# An antibody Fv against a Bacillus FtsK gamma domain-containing protein

The surface in question is a set of helical segments and a short loop on an FtsK gamma domain-containing protein from the Bacillus cereus group. It mixes charged side chains with aliphatic and aromatic ones. Every structure and outcome here is a computer prediction, untested by experiment.

Target sequence: MGDEFNDVRKINEDMNRLYKFAKQEVIEQQVASVSFLQRKFWIGYIMAYEMMGKIKRTIEETLSEMVQ

Starting Fv: VH: QVQLQQSGAELVKPGASVKISCKASGYTFTDYDMNWVKQRPGKGLEWIGQIHPKDGETNYNGKFKGKATLTADKSSSTAYMQFSSLTSEDSAVYFCARTSYYGFLPLDYWGQGTTLTVSS VL: DIQMTQTTSSLSASLGDRVSISCRASQDILSKLNWYQQKPDGTVKLLIHYTYILQSGVPSRFSGSGFGTDYSLTITNLEQEDIATYFCQQMYFTPLTFGAGTKLEIK

Predicted complex (target, then binder):
Amino acid sequence: MGDEFNDVRKINEDMNRLYKFAKQEVIEQQVASVSFLQRKFWIGYIMAYEMMGKIKRTIEETLSEMVQ
Amino acid sequence: QVQLQQSGAELVKPGASVKISCKASGYTFTDYDMNWVKQRPGKGLEWIGQIHPKDGETNYNGKFKGKATLTADKSSSTAYMQFSSLTSEDSAVYFCARTSYYGFLPLDYWGQGTTLTVSS
Amino acid sequence: DIQMTQTTSSLSASLGDRVSISCRASQDILSKLNWYQQKPDGTVKLLIHYTYILQSGVPSRFSGSGFGTDYSLTITNLEQEDIATYFCQQMYFTPLTFGAGTKLEIK
């Protein structure tokens, strides 16, 4: 019973850390494509699409802050 | 039942080219990426690359870029790997292996392997 | 490239034993770790993916554990059919890389 909740928690923690590394790779390579994330990090389309959307929003917020 | 049937063993001379096939059955060929893996005795397993059969897009291990060429024929549900300029270092067993469509994308089904011997 | 290290190249055990096979990644691979079994006839099958998840049809005496860089495969109640070489493989970052394998023999 407790192991099932721990497994879900571990998966969520791994995905949050993956987001950090994926964002860094997108910025460094200057590539904003879903297929890039899928092939580089071996993730499915839905996960890559959602992750790219989050990355783009974070970049847009950073640029908006700088123009202030 | 998913099956990956590879072509038979090859004995070739250095400098030659070879093309190894992997025929898929029991699933929709164009929905899954196909990988190729090299196994030499005592050297473990090396990933060569993958191909997406629907559009032919490839992703290569840099060590094999320029050495291996991956193609796929949708009409025969067959993936191919071609080597050129063979040397004794290319003697190995070569596997095709399918990437799972769901979840965490493991190599869920493997072909039986094709032995390639490059001999003078 | 991410290096996968299986420090034990071979081990011997008795029927009914419990064994564990270790695998270390050169960096955090976020639990994106698979285990494959290669039988003596050369056939390969997936046992476990994402560190913990048993592939359909794999006996429950196989289990996986680990986090970060350190992973293991555990086999309980060893059977004759478990004679094989076991490979770990990271599926976190391109290129995919494998451990060198651990050959299991039954005394």

Binder residues carry H: or L: for the heavy or light chain, and unprefixed residues are the target's. Numbering runs sequentially along each chain. Each round mutates the baseline, meaning the best design so far. The starting Fv has no reliably modelled pose.

## CDR-L1 and the charged helix

Round 1 introduces L:Asp28→Pro into CDR-L1, which leaves predicted affinity about where it is. Neither version docks convincingly, so there are no contacts to compare, and the baseline stays.

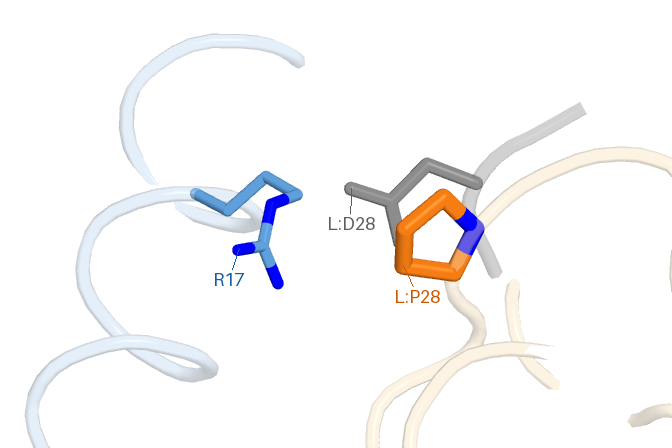
L:Asp28→Pro near target Arg17, with the old side chain gray, the new one orange and target residues blue. Each close-up shows one of several predicted models, with close polar atoms joined by dashes; the discussion ignores those that don't recur across predictions.

In round 2, L:Ser31→Arg seems to favor complex formation in the model, and it becomes the baseline. A defined pose now appears. The arginine forms salt bridges with Glu13 and Asp14, hydrogen-bonds to the Lys10 backbone, and packs against Lys10 and Asp14. A long, positive side chain plausibly anchors the loop on this acidic patch, despite the like charge of Arg17 nearby.

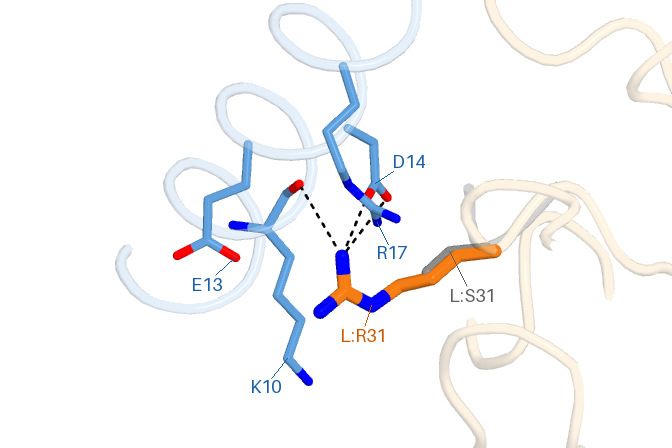
L:Ser31→Arg with target Lys10, Glu13, Asp14 and Arg17.

## The light chain around Phe41 and Trp42

Round 3's binder, with L:Phe93→Ile in CDR-L3, is predicted to roughly match the baseline and is not kept. Phenylalanine rests on Glu25, Lys40 and Phe41, while isoleucine covers only Lys40 and Phe41. L:Lys32 loses its hydrogen bond to the Trp42 backbone, but H:Asn59 gains one to the Arg39 backbone. An aromatic ring looks optional here.

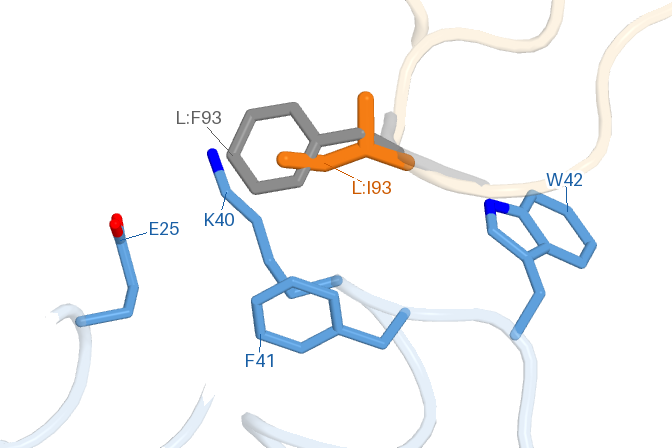
L:Phe93→Ile with target Glu25, Lys40, Phe41 and Trp42.

Round 4 makes L:Arg31→Ser/L:Lys32→Ile, and predicted binding weakens sharply. The pose dissolves. Serine gives up the arginine's salt bridges, and isoleucine's side chain cannot replace lysine's hydrogen bond to the Trp42 backbone. The starting Fv also lacks a dependable pose with serine at L:31, so this says little about the isoleucine itself.

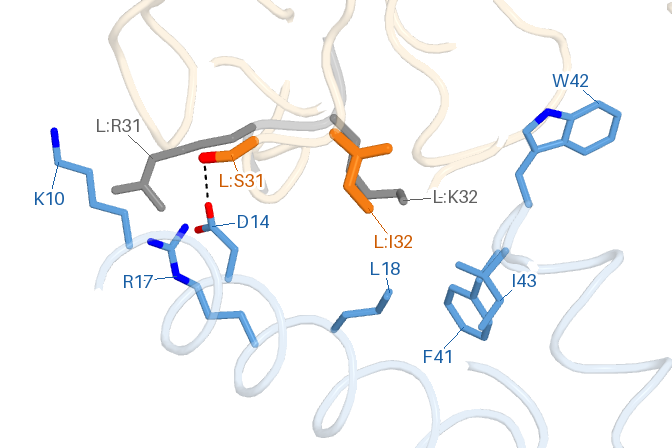
L:Arg31→Ser/L:Lys32→Ile with target Lys10, Asp14, Arg17, Leu18, Phe41, Trp42 and Ile43.

Round 5 puts L:Thr94→Ile into CDR-L3, lowering predicted affinity. Threonine hydrogen-bonds to Trp42 and the Arg39 backbone, and its main chain pairs with that of Lys40. Isoleucine keeps the pairing and packs on these residues, but the other hydrogen bonds go, as does the one from L:Lys32 to Trp42. Both side chains are beta-branched, which points to the hydroxyl as the useful feature.

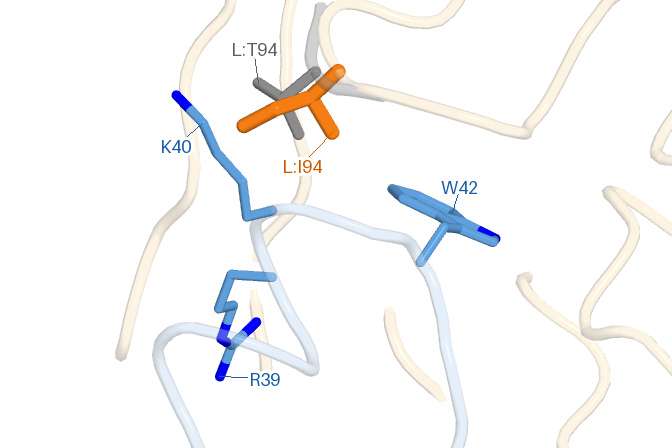
L:Thr94→Ile with target Arg39, Lys40 and Trp42.

In round 6, L:Thr94→Tyr appears to disfavor the modelled complex. Tyrosine keeps the main-chain pairing and leans on Lys40, but bonds to neither Arg39 nor Trp42. Its hydroxyl probably sits too far out to stand in for threonine's. Further away, L:Arg31 loses its salt bridge with Glu13.

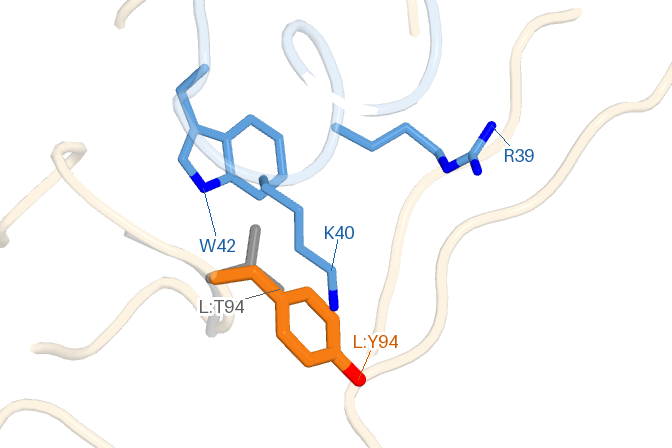
L:Thr94→Tyr with target Arg39, Lys40 and Trp42.

Round 7's variant, L:Thr94→Trp, is expected to underperform the baseline. The indole likewise packs on Lys40, with the main-chain pairing intact and the bonds to Arg39 and Trp42 gone. Extra surface apparently cannot replace a small, well-placed polar group, so threonine stays.

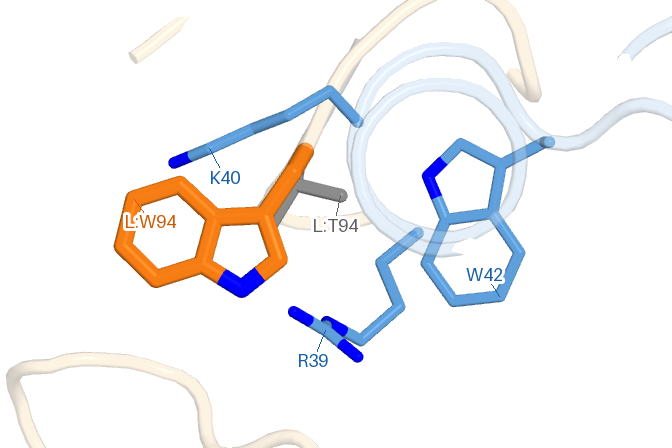
L:Thr94→Trp with target Arg39, Lys40 and Trp42.

## CDR-L2 and CDR-L1 along Asp7 to Asp14

Round 8 tries L:Tyr52→Ala in CDR-L2, which leaves computed binding essentially as it is. Tyrosine lies against Asp7 and Lys10, whereas alanine makes no lasting contact. L:Arg31 also loses its Glu13 salt bridge, while H:Asn59 picks up a hydrogen bond to the Arg39 backbone. The ring seems to contribute little on balance, and the baseline is unchanged.

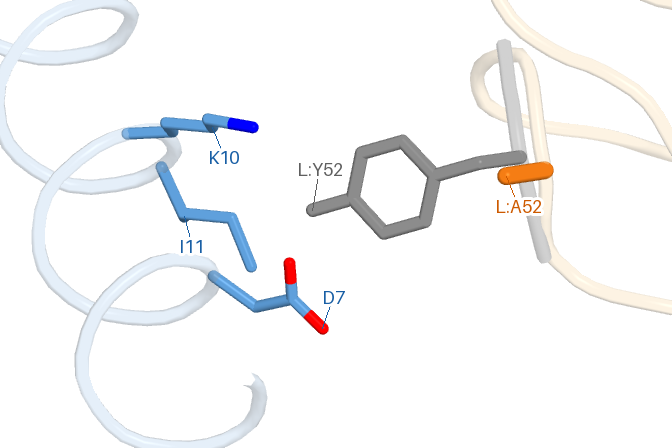
L:Tyr52→Ala with target Asp7, Lys10 and Ile11.

Introducing L:Arg31→His in round 9 preserves predicted affinity. Histidine hydrogen-bonds to Asp14 and packs against it, giving up the salt bridges and Lys10 contacts but also avoiding the like charge of Arg17. Engaging Asp14 may therefore matter more than carrying a full positive charge. With no gain, arginine remains.

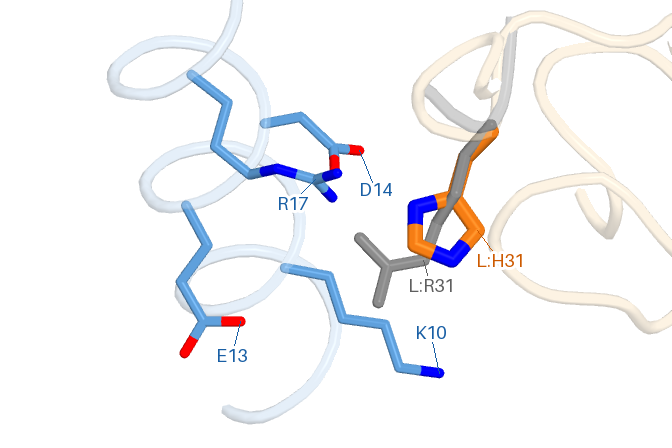
L:Arg31→His with target Lys10, Glu13, Asp14 and Arg17.

## Hydrophobic contacts at Trp42, Leu18 and Phe21

In round 10, L:Leu96→Tyr in CDR-L3 strongly disfavors complex formation in the model. Leucine packs against Trp42, and with tyrosine no credible pose is found. A likely reading is that the larger, rigid ring takes up room that Trp42 needs.

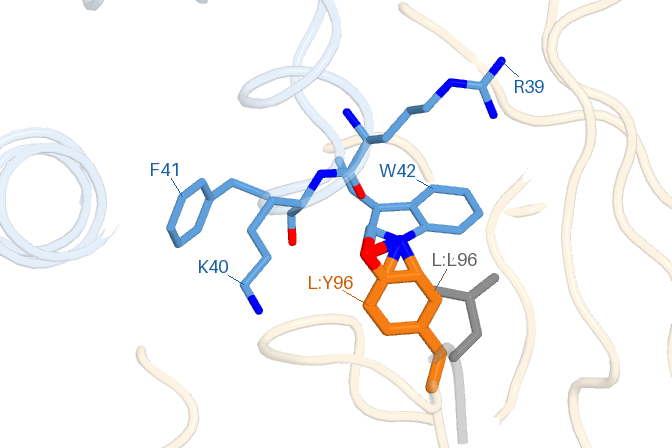
L:Leu96→Tyr with target Arg39, Lys40, Phe41 and Trp42.

The round 11 binder, carrying L:Leu30→Glu/L:Arg31→Gln, is predicted to fall far short of the baseline. It has no settled pose. Leucine had packed on Asp14, Arg17 and Leu18, so glutamate would put a negative charge beside both an acid and a hydrophobic side chain. Glutamine, meanwhile, cannot form arginine's salt bridges. Either mutation could be responsible, or both.

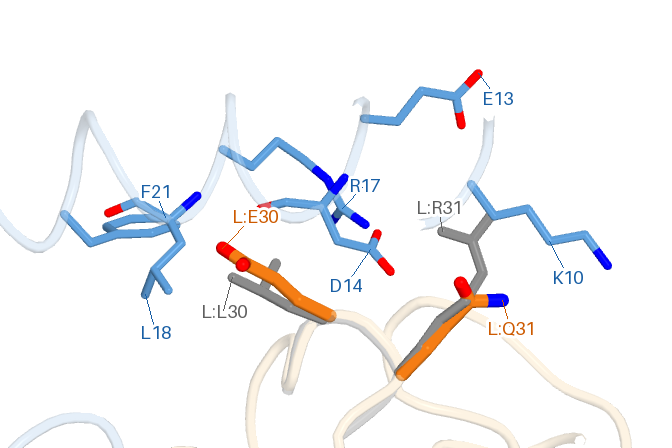
L:Leu30→Glu/L:Arg31→Gln laid onto the earlier design's pose, with target Lys10, Glu13, Asp14, Arg17, Leu18 and Phe21.

Round 12 makes L:Tyr92→Phe in CDR-L3, which strengthens predicted binding and is carried forward. Tyrosine packs only on Phe41, while phenylalanine reaches Leu18 and Phe21 as well. Removing the hydroxyl presumably lets the ring settle into this hydrophobic cluster without burying a polar group. L:Thr94 gains a hydrogen bond to the Lys40 backbone, though L:Lys32 loses its bond to Trp42.

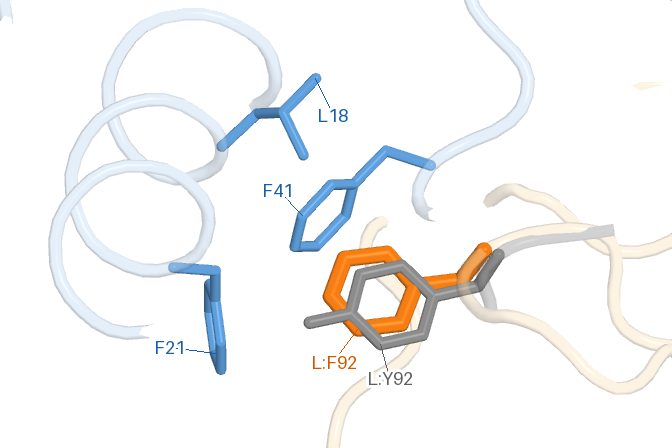
L:Tyr92→Phe with target Leu18, Phe21 and Phe41.

Round 13 introduces L:Tyr52→Phe/L:Leu96→Val, raising predicted affinity, and the pair joins the baseline. L:Phe52 still packs on Asp7 and Lys10 but lacks the tyrosine's hydrogen bond to Asp7 seen in the preceding design. L:Val96 still touches Trp42, and L:Lys32 now bonds to the backbones of Phe41 and Trp42. A smaller residue at L:96 might let the target loop seat better, consistent with round 10, but neither mutation is tested alone.

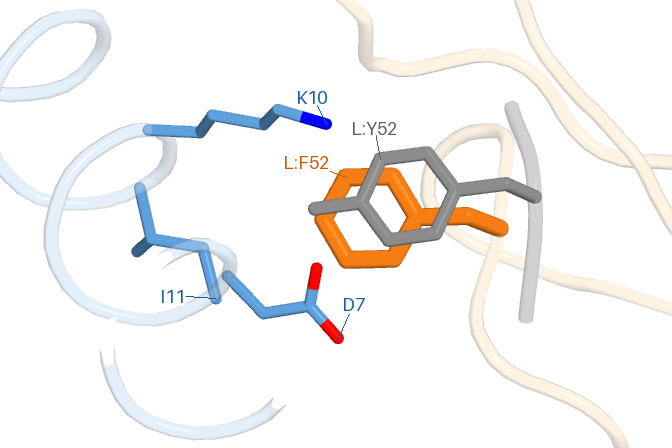
L:Tyr52→Phe with target Asp7, Lys10 and Ile11.

## Both chains along Arg39 to Met47

In round 14, H:Asn35→Arg/L:Thr94→Lys appears to weigh heavily against the modelled complex. H:35, in CDR-H1, only grazes Trp42 before and after. Lysine at L:94 keeps the main-chain pairing with Lys40 but loses threonine's other hydrogen bonds and brings a positive charge close to Arg39. L:Lys32 also lets go of the target backbone. This fits the earlier L:94 results, although the arginine may share the blame.

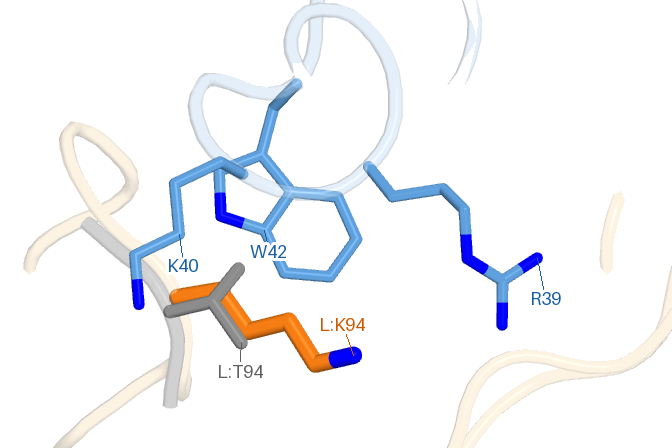
L:Thr94→Lys with target Arg39, Lys40 and Trp42.

Round 15's binder, with L:Lys32→Arg, is expected to perform on a par with the baseline and is not adopted. Arginine makes the same hydrogen bonds to the Phe41 and Trp42 backbones, so either long, basic donor seems to serve. New packing of H:Asn35 and H:Thr99 on Trp42, and of H:Phe104 on Met15, brings no clear benefit.

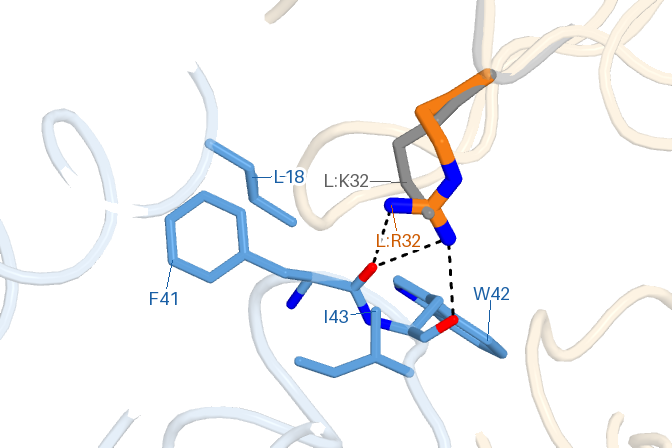
L:Lys32→Arg with target Leu18, Phe41, Trp42 and Ile43.

Round 16 places H:Gly103→Leu in CDR-H3, leaving predicted binding much the same. Glycine hardly meets Gly44, whereas leucine forms a main-chain hydrogen bond with it and packs on Met47. The contacts do not explain why this fails to help, and the baseline stands.

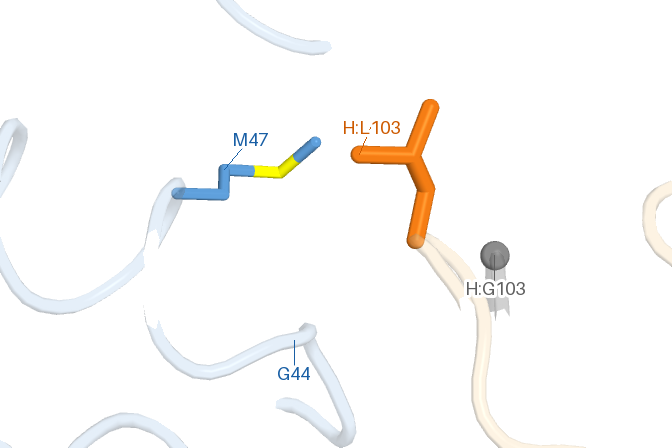
H:Gly103→Leu with target Gly44 and Met47.

## What this target asks of a binder

The best design is the one from round 13, carrying L:Ser31→Arg/L:Tyr52→Phe/L:Tyr92→Phe/L:Leu96→Val. It is predicted to bind far better than the starting Fv, though confidence in its interface is only moderate.

Final Fv: VH: QVQLQQSGAELVKPGASVKISCKASGYTFTDYDMNWVKQRPGKGLEWIGQIHPKDGETNYNGKFKGKATLTADKSSSTAYMQFSSLTSEDSAVYFCARTSYYGFLPLDYWGQGTTLTVSS VL: DIQMTQTTSSLSASLGDRVSISCRASQDILRKLNWYQQKPDGTVKLLIHYTFILQSGVPSRFSGSGFGTDYSLTITNLEQEDIATYFCQQMFFTPVTFGAGTKLEIK

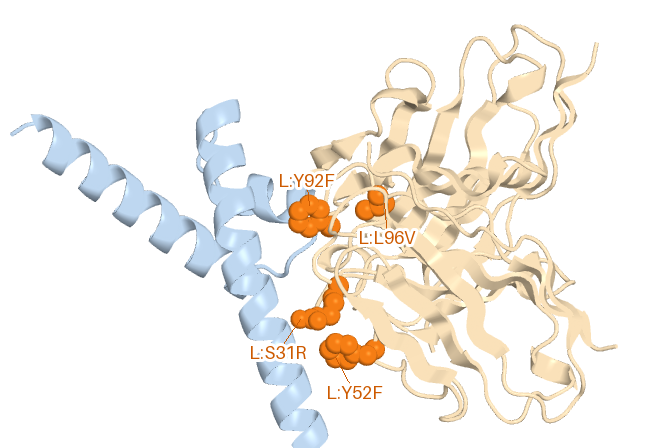
The final complex, with the target pale blue, the binder pale orange and side chains that differ from the start as orange spheres.

On the charged helix, the predictions favor a residue at L:31 that engages Asp14, either arginine or histidine. Next to it, they favor phenylalanine over tyrosine at L:92, against Leu18, Phe21 and Phe41. L:Leu30 also covers Leu18 and Phe21, and L:Asp28 pairs with Arg17.

Around Trp42, they favor threonine at L:94, whose short side chain can hydrogen-bond close to the target backbone, and a modest aliphatic residue at L:96. Lysine or arginine at L:32 reaches the Phe41 and Trp42 backbones. H:Trp47, H:Gln50, H:Leu105 and L:Met91 also pack on Trp42, and H:Glu57 forms a salt bridge with Arg39, though no round tests these positions. L:52, L:93 and H:103 look more forgiving.

The predictions argue against serine at L:31, hydrophobic or aromatic replacements at L:94, and a bulky ring at L:96. Glutamate at L:30 and lysine at L:94 are also suspect, but each appears only alongside another mutation.